The target was an HPt domain-containing protein: MTIVYEIDKELEEIVPAFMNARNKDIELLKNFFAEKNYEEIRSIGHKVKGTAGSYEFMGLSEIGGKMEKAATDHDDASLEKLIVEYEDHVSQIQIKYI

The starting antibody Fv, numbered sequentially along each chain (H: heavy, L: light; target residues unprefixed), was: VH: DVKLVESGGGLVKLGGSLKLSCAASGFTIRRSNTSWVRQTPEKRLELVAVIQRKSYYEYYPDTVKGRFTISRDNAQNTLYLQMSSLKSEDTALYYCARAAVLIPFGIDYWGQGTTLTVSS VL: DVVMTQTPLSLPVSLGDQASISCRSSQSLYDDEFGDLLHWYLQKPGQSPKLLIYKASERESGVPDRFSGSGSGTDFTLKISRVEAEDLGVYFCSQAWFYEPTFGGGTKLEIK

Backbone model:
Amino acid sequence: MTIVYEIDKELEEIVPAFMNARNKDIELLKNFFAEKNYEEIRSIGHKVKGTAGSYEFMGLSEIGGKMEKAATDHDDASLEKLIVEYEDHVSQIQIKYI
Amino acid sequence: DVKLVESGGGLVKLGGSLKLSCAASGFTIRRSNTSWVRQTPEKRLELVAVIQRKSYYEYYPDTVKGRFTISRDNAQNTLYLQMSSLKSEDTALYYCARAAVLIPFGIDYWGQGTTLTVSS
Amino acid sequence: DVVMTQTPLSLPVSLGDQASISCRSSQSLYDDEFGDLLHWYLQKPGQSPKLLIYKASERESGVPDRFSGSGSGTDFTLKISRVEAEDLGVYFCSQAWFYEPTFGGGTKLEIK
């Protein structure tokens, strides 16, 4: 299953580093959740919301925003589901530069 | 070559409404993150609103949330700020601004500003 | 909100002096992906602000090398090695926390 993002070619320079960082966030999110470190999850959620939104990855931005809110609320059930959704989303991304 | 020109400022009564405009040239507003930043009479700079490129996401600080709306008209290459329920603390010089994509969230261009004065 | 504190509020200098402006953040601005999310702006008299230094230490295009930024985390400094007349104005630091920037109160660089 693939999630295709059509990204302006002017962003090509930064997208590989962005995707690498989003992949690294997968294990960080799992570890912070196990530790109940909600502030770090909130921080990652906030960063993903902002950067993904700015770089036109709007589905990913939405997940970031939901994680930020769930972390702020200490909502474990939502966070567990959202971290799985985040990992699934990131692993399925394909980029088409336009 | 990049130019941002604000207009629509003026004198408005408490509780009133006003819409600011920002005409952009030298770049496509739809493909840029743009914002409104105000400078108070005390010379403090405060973010007022942000709209992400392609109009997918908007942000407002709590001081204006629910009262101000950022928007744009891609055909006219123009950014707007609709303001309502105006308070005396909204008196300021309002700048239109563009954030650089490659400088994380840094503002690389500012307009000259348009003044809003809220009178009692 | 992230509070940005600048000192001094006013900095009188003679032309050719070295100048130093401090900016302190209420929380760390260091990000392992982006570095320090701290920017400096100069607002010359009668003008709008303009980007001067980004990511704490990087000069914007066209900014002379007499300007340098340093610091990391919560404490940042802007230095001007030899002040020139065109450097006069108000300097603002800003944190850039992904769409929620806040600004320092400004430092007015002026001729004594």

All structures and changes in binding were predicted computationally, and none was measured in the laboratory.

## Step 1: H:Q52Y

With H:Q52Y in CDR-H2, predicted binding was essentially unchanged. The glutamine had hydrogen-bonded to the backbone of G50 and rested against G53, whereas the bulkier tyrosine only grazed G50. The contacts did not explain why this loss was tolerated. The starting design remained the current lead.

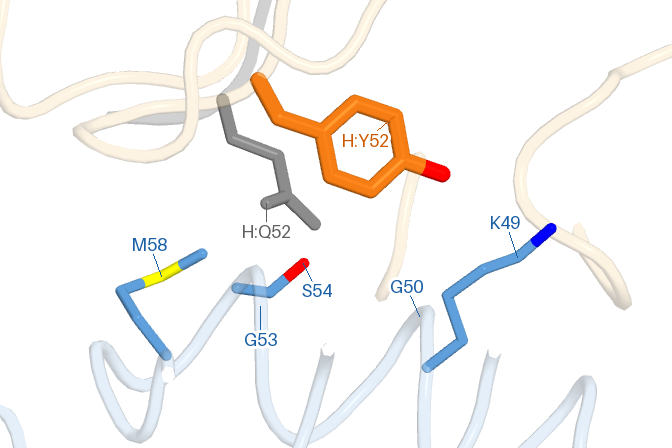
H:Q52Y near K49, G50, G53, S54 and M58, with the old side chain gray, the new one orange and target residues blue. Dashes in these pictures mark polar contacts in a single prediction; only those that persist from model to model count as bonds in the text.

## Step 2: H:Y57E

The CDR-H2 mutation H:Y57E left the modelled interaction about as strong as before and was dropped. Tyrosine had packed against K49 and hydrogen-bonded to it. Glutamate, despite its complementary charge, formed no salt bridge with that lysine and merely brushed M58, where H:S55 took over the packing from H:Y56.

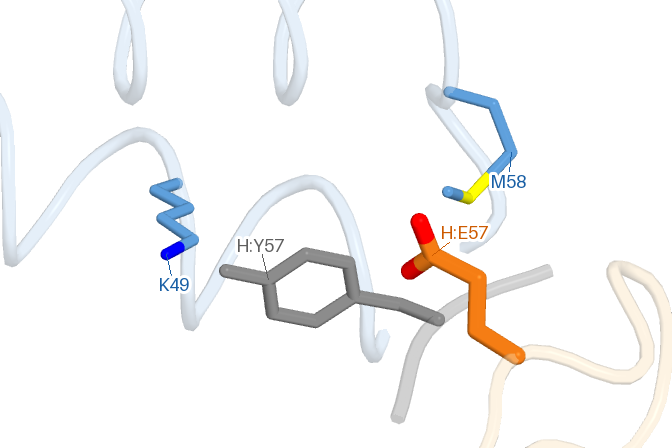
H:Y57E with target residues K49 and M58.

## Step 3: H:N33Y

H:N33Y in CDR-H1 made no appreciable difference to predicted binding. A hydrogen bond to S54 gave way to packing against the same serine, while H:Q52 lost its contact with G53. The ring may have roughly compensated for these losses, but the lead kept its asparagine.

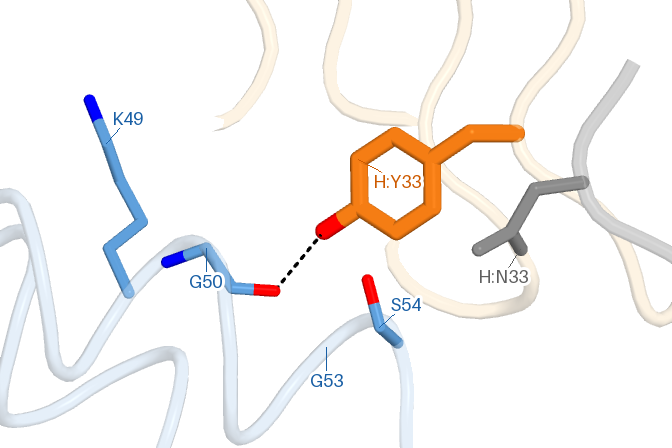
H:N33Y with target residues K49, G50, G53 and S54.

## Step 4: L:E100T

The modelled interaction held steady after L:E100T in CDR-L3, and the mutation was not retained. Glutamate had no consistent target partner, and threonine only skimmed H46, suggesting a peripheral position in this design. Elsewhere, H:R53 lost its salt bridge to D8.

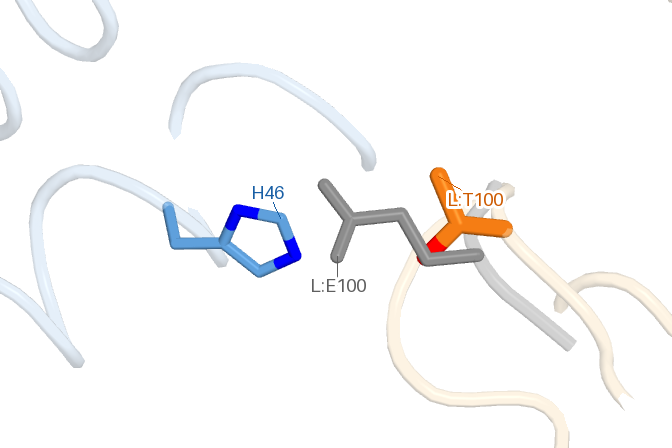
L:E100T with target residue H46.

## Step 5: H:Y56M

The H:Y56M variant was predicted to bind about as tightly as the current lead, which stayed in place. The CDR-H2 tyrosine had lain against M58, which the flexible methionine scarcely reached. H:R53 gained packing against S54 and a hydrogen bond to its backbone, possibly offsetting the loss.

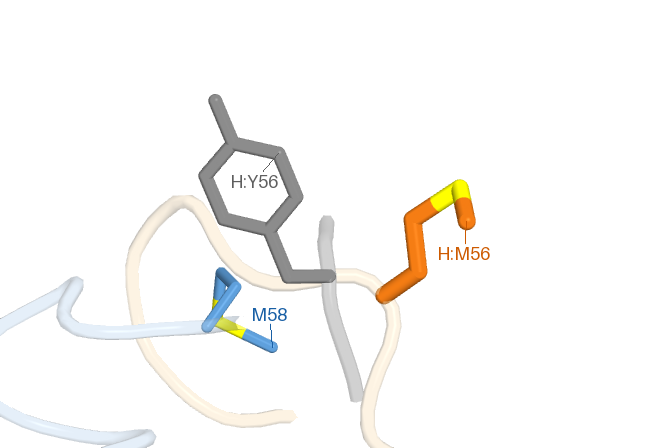
H:Y56M with target residue M58.

## Step 6: H:Y57W + L:F34L

Together, H:Y57W + L:F34L had little effect on predicted binding, and neither was kept. Tryptophan replaced the tyrosine's hydrogen bond and packing at K49 with glancing contacts to K49, G53 and S61. In CDR-L1, phenylalanine had rested on T51, while the smaller leucine only brushed T51 and Y55. Why these looser contacts carried no evident cost was unclear.

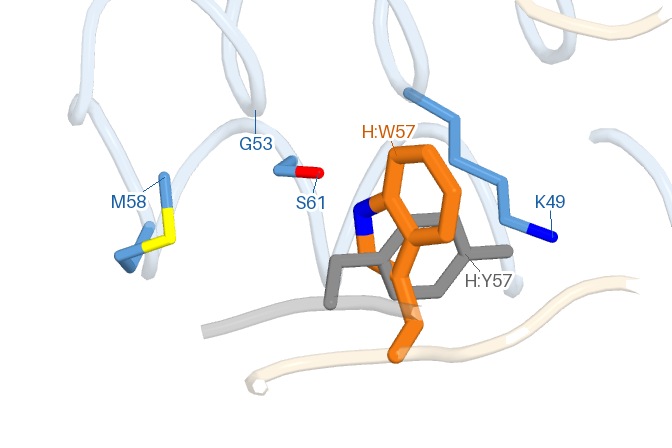
H:Y57W with target residues K49, G53, M58 and S61.

## Step 7: H:K54H

H:K54H in CDR-H2 made the modelled interaction neither stronger nor weaker and was set aside. Lysine had formed a salt bridge with E56, in a target loop. Histidine offered a hydrogen bond instead and preserved the packing against E56, so a polar partner may have been sufficient here.

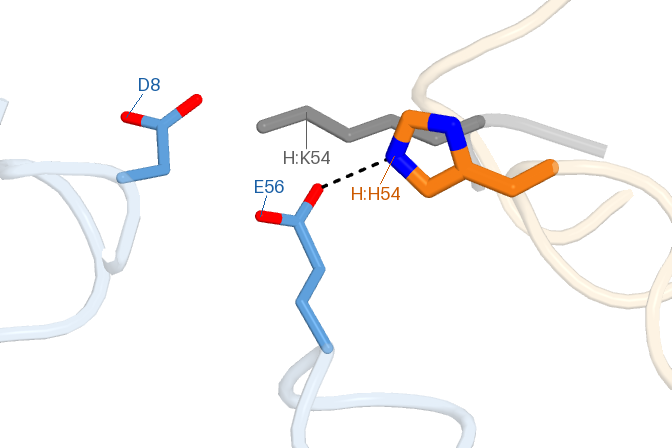
H:K54H with target residues D8 and E56.

## Step 8: H:Y57D + L:E100Y

Predicted binding stayed level with H:Y57D + L:E100Y, and the pair was discarded. Aspartate gave up the tyrosine's contacts with K49 and found no other partner, while light-chain position 100 remained disengaged. H:K54 gained packing against M58 as H:Y56 lost it. The contact of H:Q52 with G53 and the salt bridge from H:R53 to D8 also disappeared, leaving the neutral outcome unexplained.

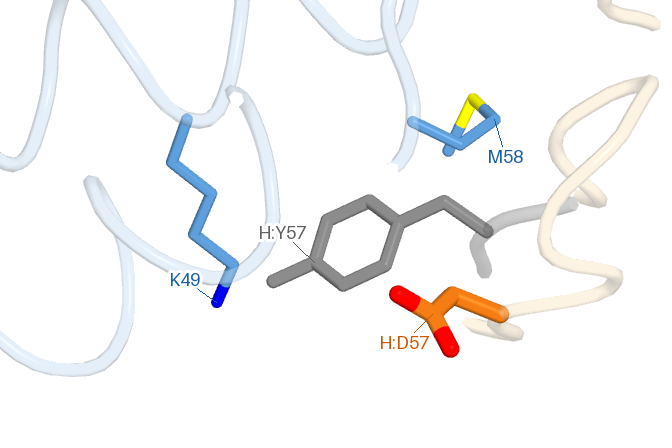
H:Y57D with target residues K49 and M58.

## Step 9: L:E33A

Shortening a CDR-L1 side chain with L:E33A left computed affinity much the same. Glutamate had lain against A21 and formed salt bridges with R22 and K47, whereas alanine lightly touched A17, F18 and A21. New packing of H:V101 against E10 and L:F34 against Y55 may have compensated, and exposed salt bridges often contribute little because water competes for the charges. The lead retained glutamate.

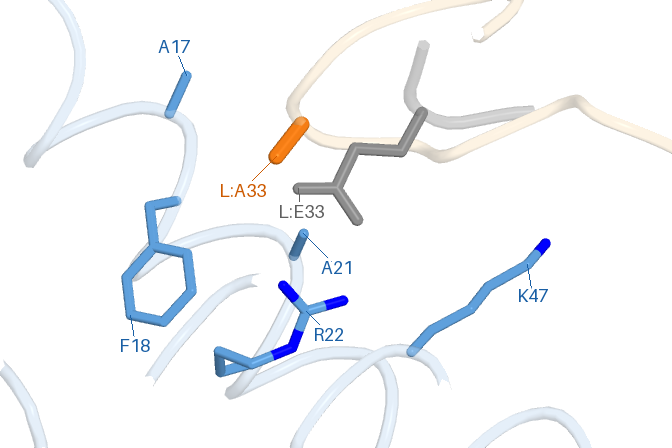
L:E33A with target residues A17, F18, A21, R22 and K47.

## Step 10: H:R31T

H:R31T in CDR-H1 was predicted to be neutral for binding and was not adopted. The short, uncharged threonine lost the arginine's salt bridge to D8, and H:V101 no longer packed against target L11. The bridge appeared dispensable, perhaps because D8 also paired with H:R53.

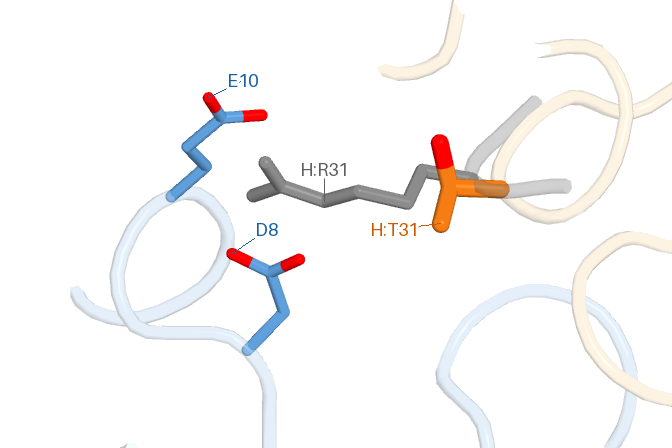
H:R31T with target residues D8 and E10.

## Step 11: H:Y57N

The H:Y57N variant was predicted to bind more tightly and became the current lead. Asparagine exchanged the tyrosine's contacts with K49 for a hydrogen bond to S61, in a target helix. H:R53 gained packing against S54, while H:V101 lost its contact with target L11. A compact, neutral amide may have suited the serine hydroxyl: glutamate, tryptophan and even the similarly sized aspartate had not formed this bond.

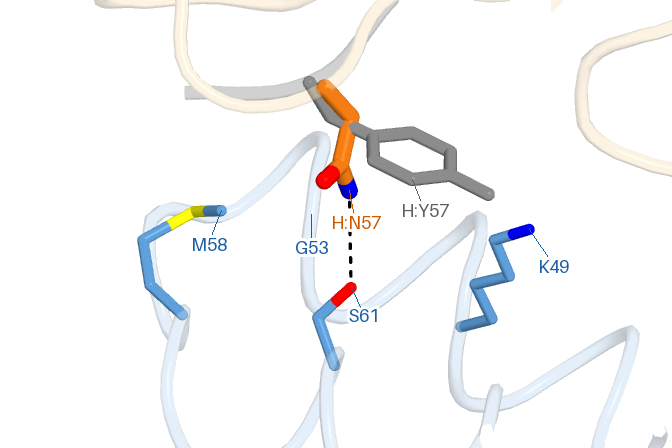
H:Y57N with target residues K49, G53, M58 and S61.

## Step 12: L:F98V

Adding L:F98V in CDR-L3 did not appreciably shift predicted binding, so phenylalanine stayed. In the current lead its ring lay against K47 and T51, while the smaller valine met H46. L:D32 and L:E33 both lost salt bridges to K47, and L:E33 also lost its packing there. New contacts of H:N33 with S54, H:V101 with E10 and L:E33 with A17 may have balanced this.

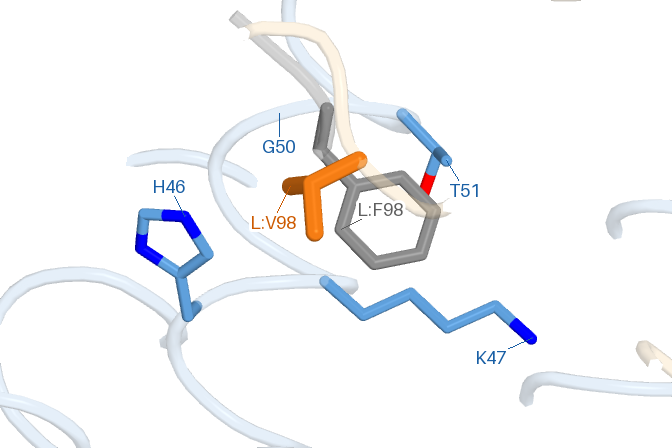
L:F98V with target residues H46, K47, G50 and T51.

## Step 13: H:Y56V + L:W97Y

The modelled interaction got stronger with H:Y56V + L:W97Y, and both mutations joined H:Y57N in the current lead. Valine kept the tyrosine's packing against M58 and added G53, plausibly because a short, branched side chain could settle close to the backbone exposed at a glycine. In CDR-L3, replacing tryptophan with tyrosine shifted a backbone hydrogen bond and packing from H46 to K47.

H:N57 now also packed against K49 and hydrogen-bonded to its backbone. L:E33 gained contact with N20 but lost its R22 salt bridge and K47 packing, and L:D32 lost its bridge to K47. Neither mutation was tried alone, so the gain could be assigned only to the pair.

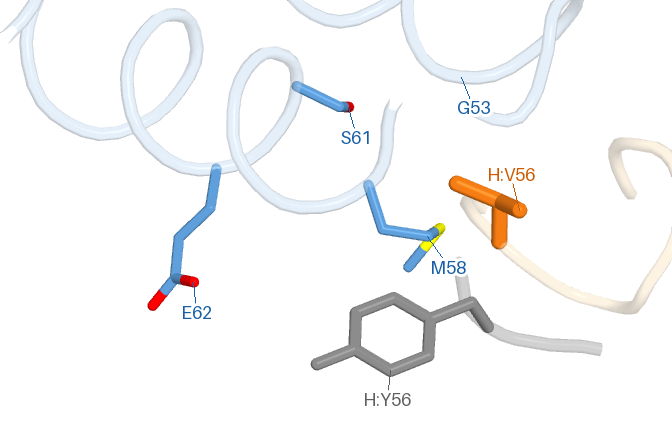
H:Y56V with target residues G53, M58, S61 and E62.

## Step 14: H:Q52N + H:L102H

With H:Q52N + H:L102H, the antibody was predicted to bind more weakly, and the pair was rejected. In the current lead, glutamine hydrogen-bonded to S54 and the G50 backbone while resting on G53. Asparagine, one methylene shorter, only grazed these residues. In CDR-H3, leucine had packed against E13, but histidine found no stable partner. H:N57 also lost its K49 packing, although L:D32 gained contact with K24. The amide's shorter reach was a plausible cause, but either mutation could have contributed.

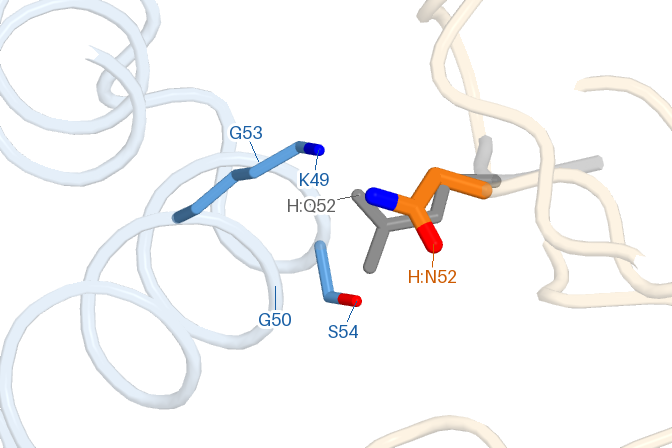
H:Q52N with target residues K49, G50, G53 and S54.

## Step 15: H:R31K + H:L102H

H:R31K + H:L102H left predicted binding close to that of the current lead and was not carried forward. Lysine preserved the positive charge and the salt bridge to D8. Histidine gave up the leucine's packing against E13 and just brushed I14, while L:F34 lost contact with I14 and L:Y99 gained it with H46.

Tolerance of H:L102H here pointed toward H:Q52N, alone or in that combination, as the liability in step 14. This remained an inference, particularly as H:Q52Y had been tolerated in the starting design, where glutamine lacked the bond to S54.

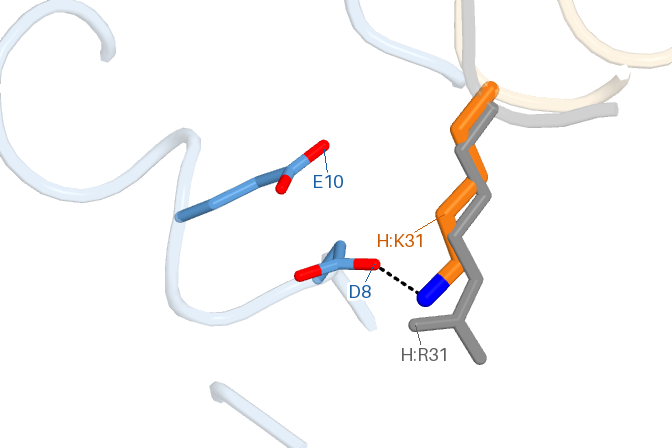
H:R31K with target residues D8 and E10.

## The final design and the target's preferences

The best design carried H:Y57N + H:Y56V + L:W97Y. It was predicted to bind far more tightly than the starting antibody, with moderate confidence in the modelled interface.

Its sequence was: VH: DVKLVESGGGLVKLGGSLKLSCAASGFTIRRSNTSWVRQTPEKRLELVAVIQRKSVNEYYPDTVKGRFTISRDNAQNTLYLQMSSLKSEDTALYYCARAAVLIPFGIDYWGQGTTLTVSS VL: DVVMTQTPLSLPVSLGDQASISCRSSQSLYDDEFGDLLHWYLQKPGQSPKLLIYKASERESGVPDRFSGSGSGTDFTLKISRVEAEDLGVYFCSQAYFYEPTFGGGTKLEIK

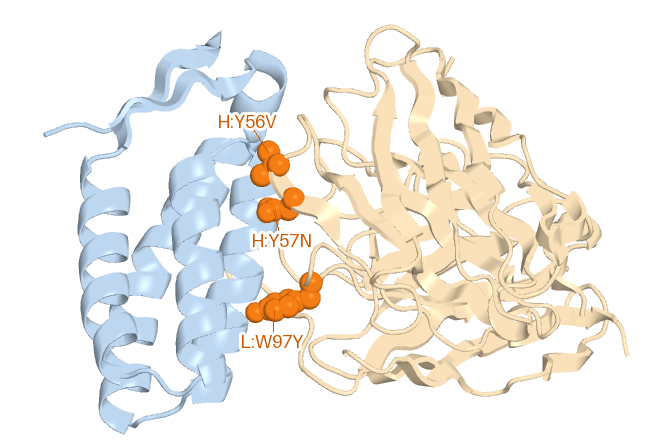
The final complex, with the target pale blue, the binder pale orange and side chains that differ from the start as orange spheres.

The predictions favored compact CDR-H2 side chains against the target surface from K49 to S61. These were a neutral amide, H:N57, bonding to S61 and the K49 backbone, and a small hydrophobic residue, H:V56, against G53 and M58, the latter accompanied by L:Y97 at K47. The longer amide of H:Q52 reached G50 and S54, with H:N33 also bonding to S54.

Around this patch, basic H:R31, H:R53 and H:K54 met the acidic group of D8, E10 and E56, while acidic L:D31 and L:E33 met K47 and K24, and L:E100 hydrogen-bonded to H46. Hydrophobic and aromatic packing came from H:L102 at E13, H:F105 at T51, L:F34 at I14, L:F98 at H46 and K47, and L:Y99 at G50. Several individual salt bridges appeared dispensable.

The predictions gave no reason to place acidic or bulky residues at heavy-chain position 57, and they argued against shortening H:Q52 while replacing H:L102 with histidine. Overall, they favored close fit and well-placed neutral hydrogen bonds over added size or charge.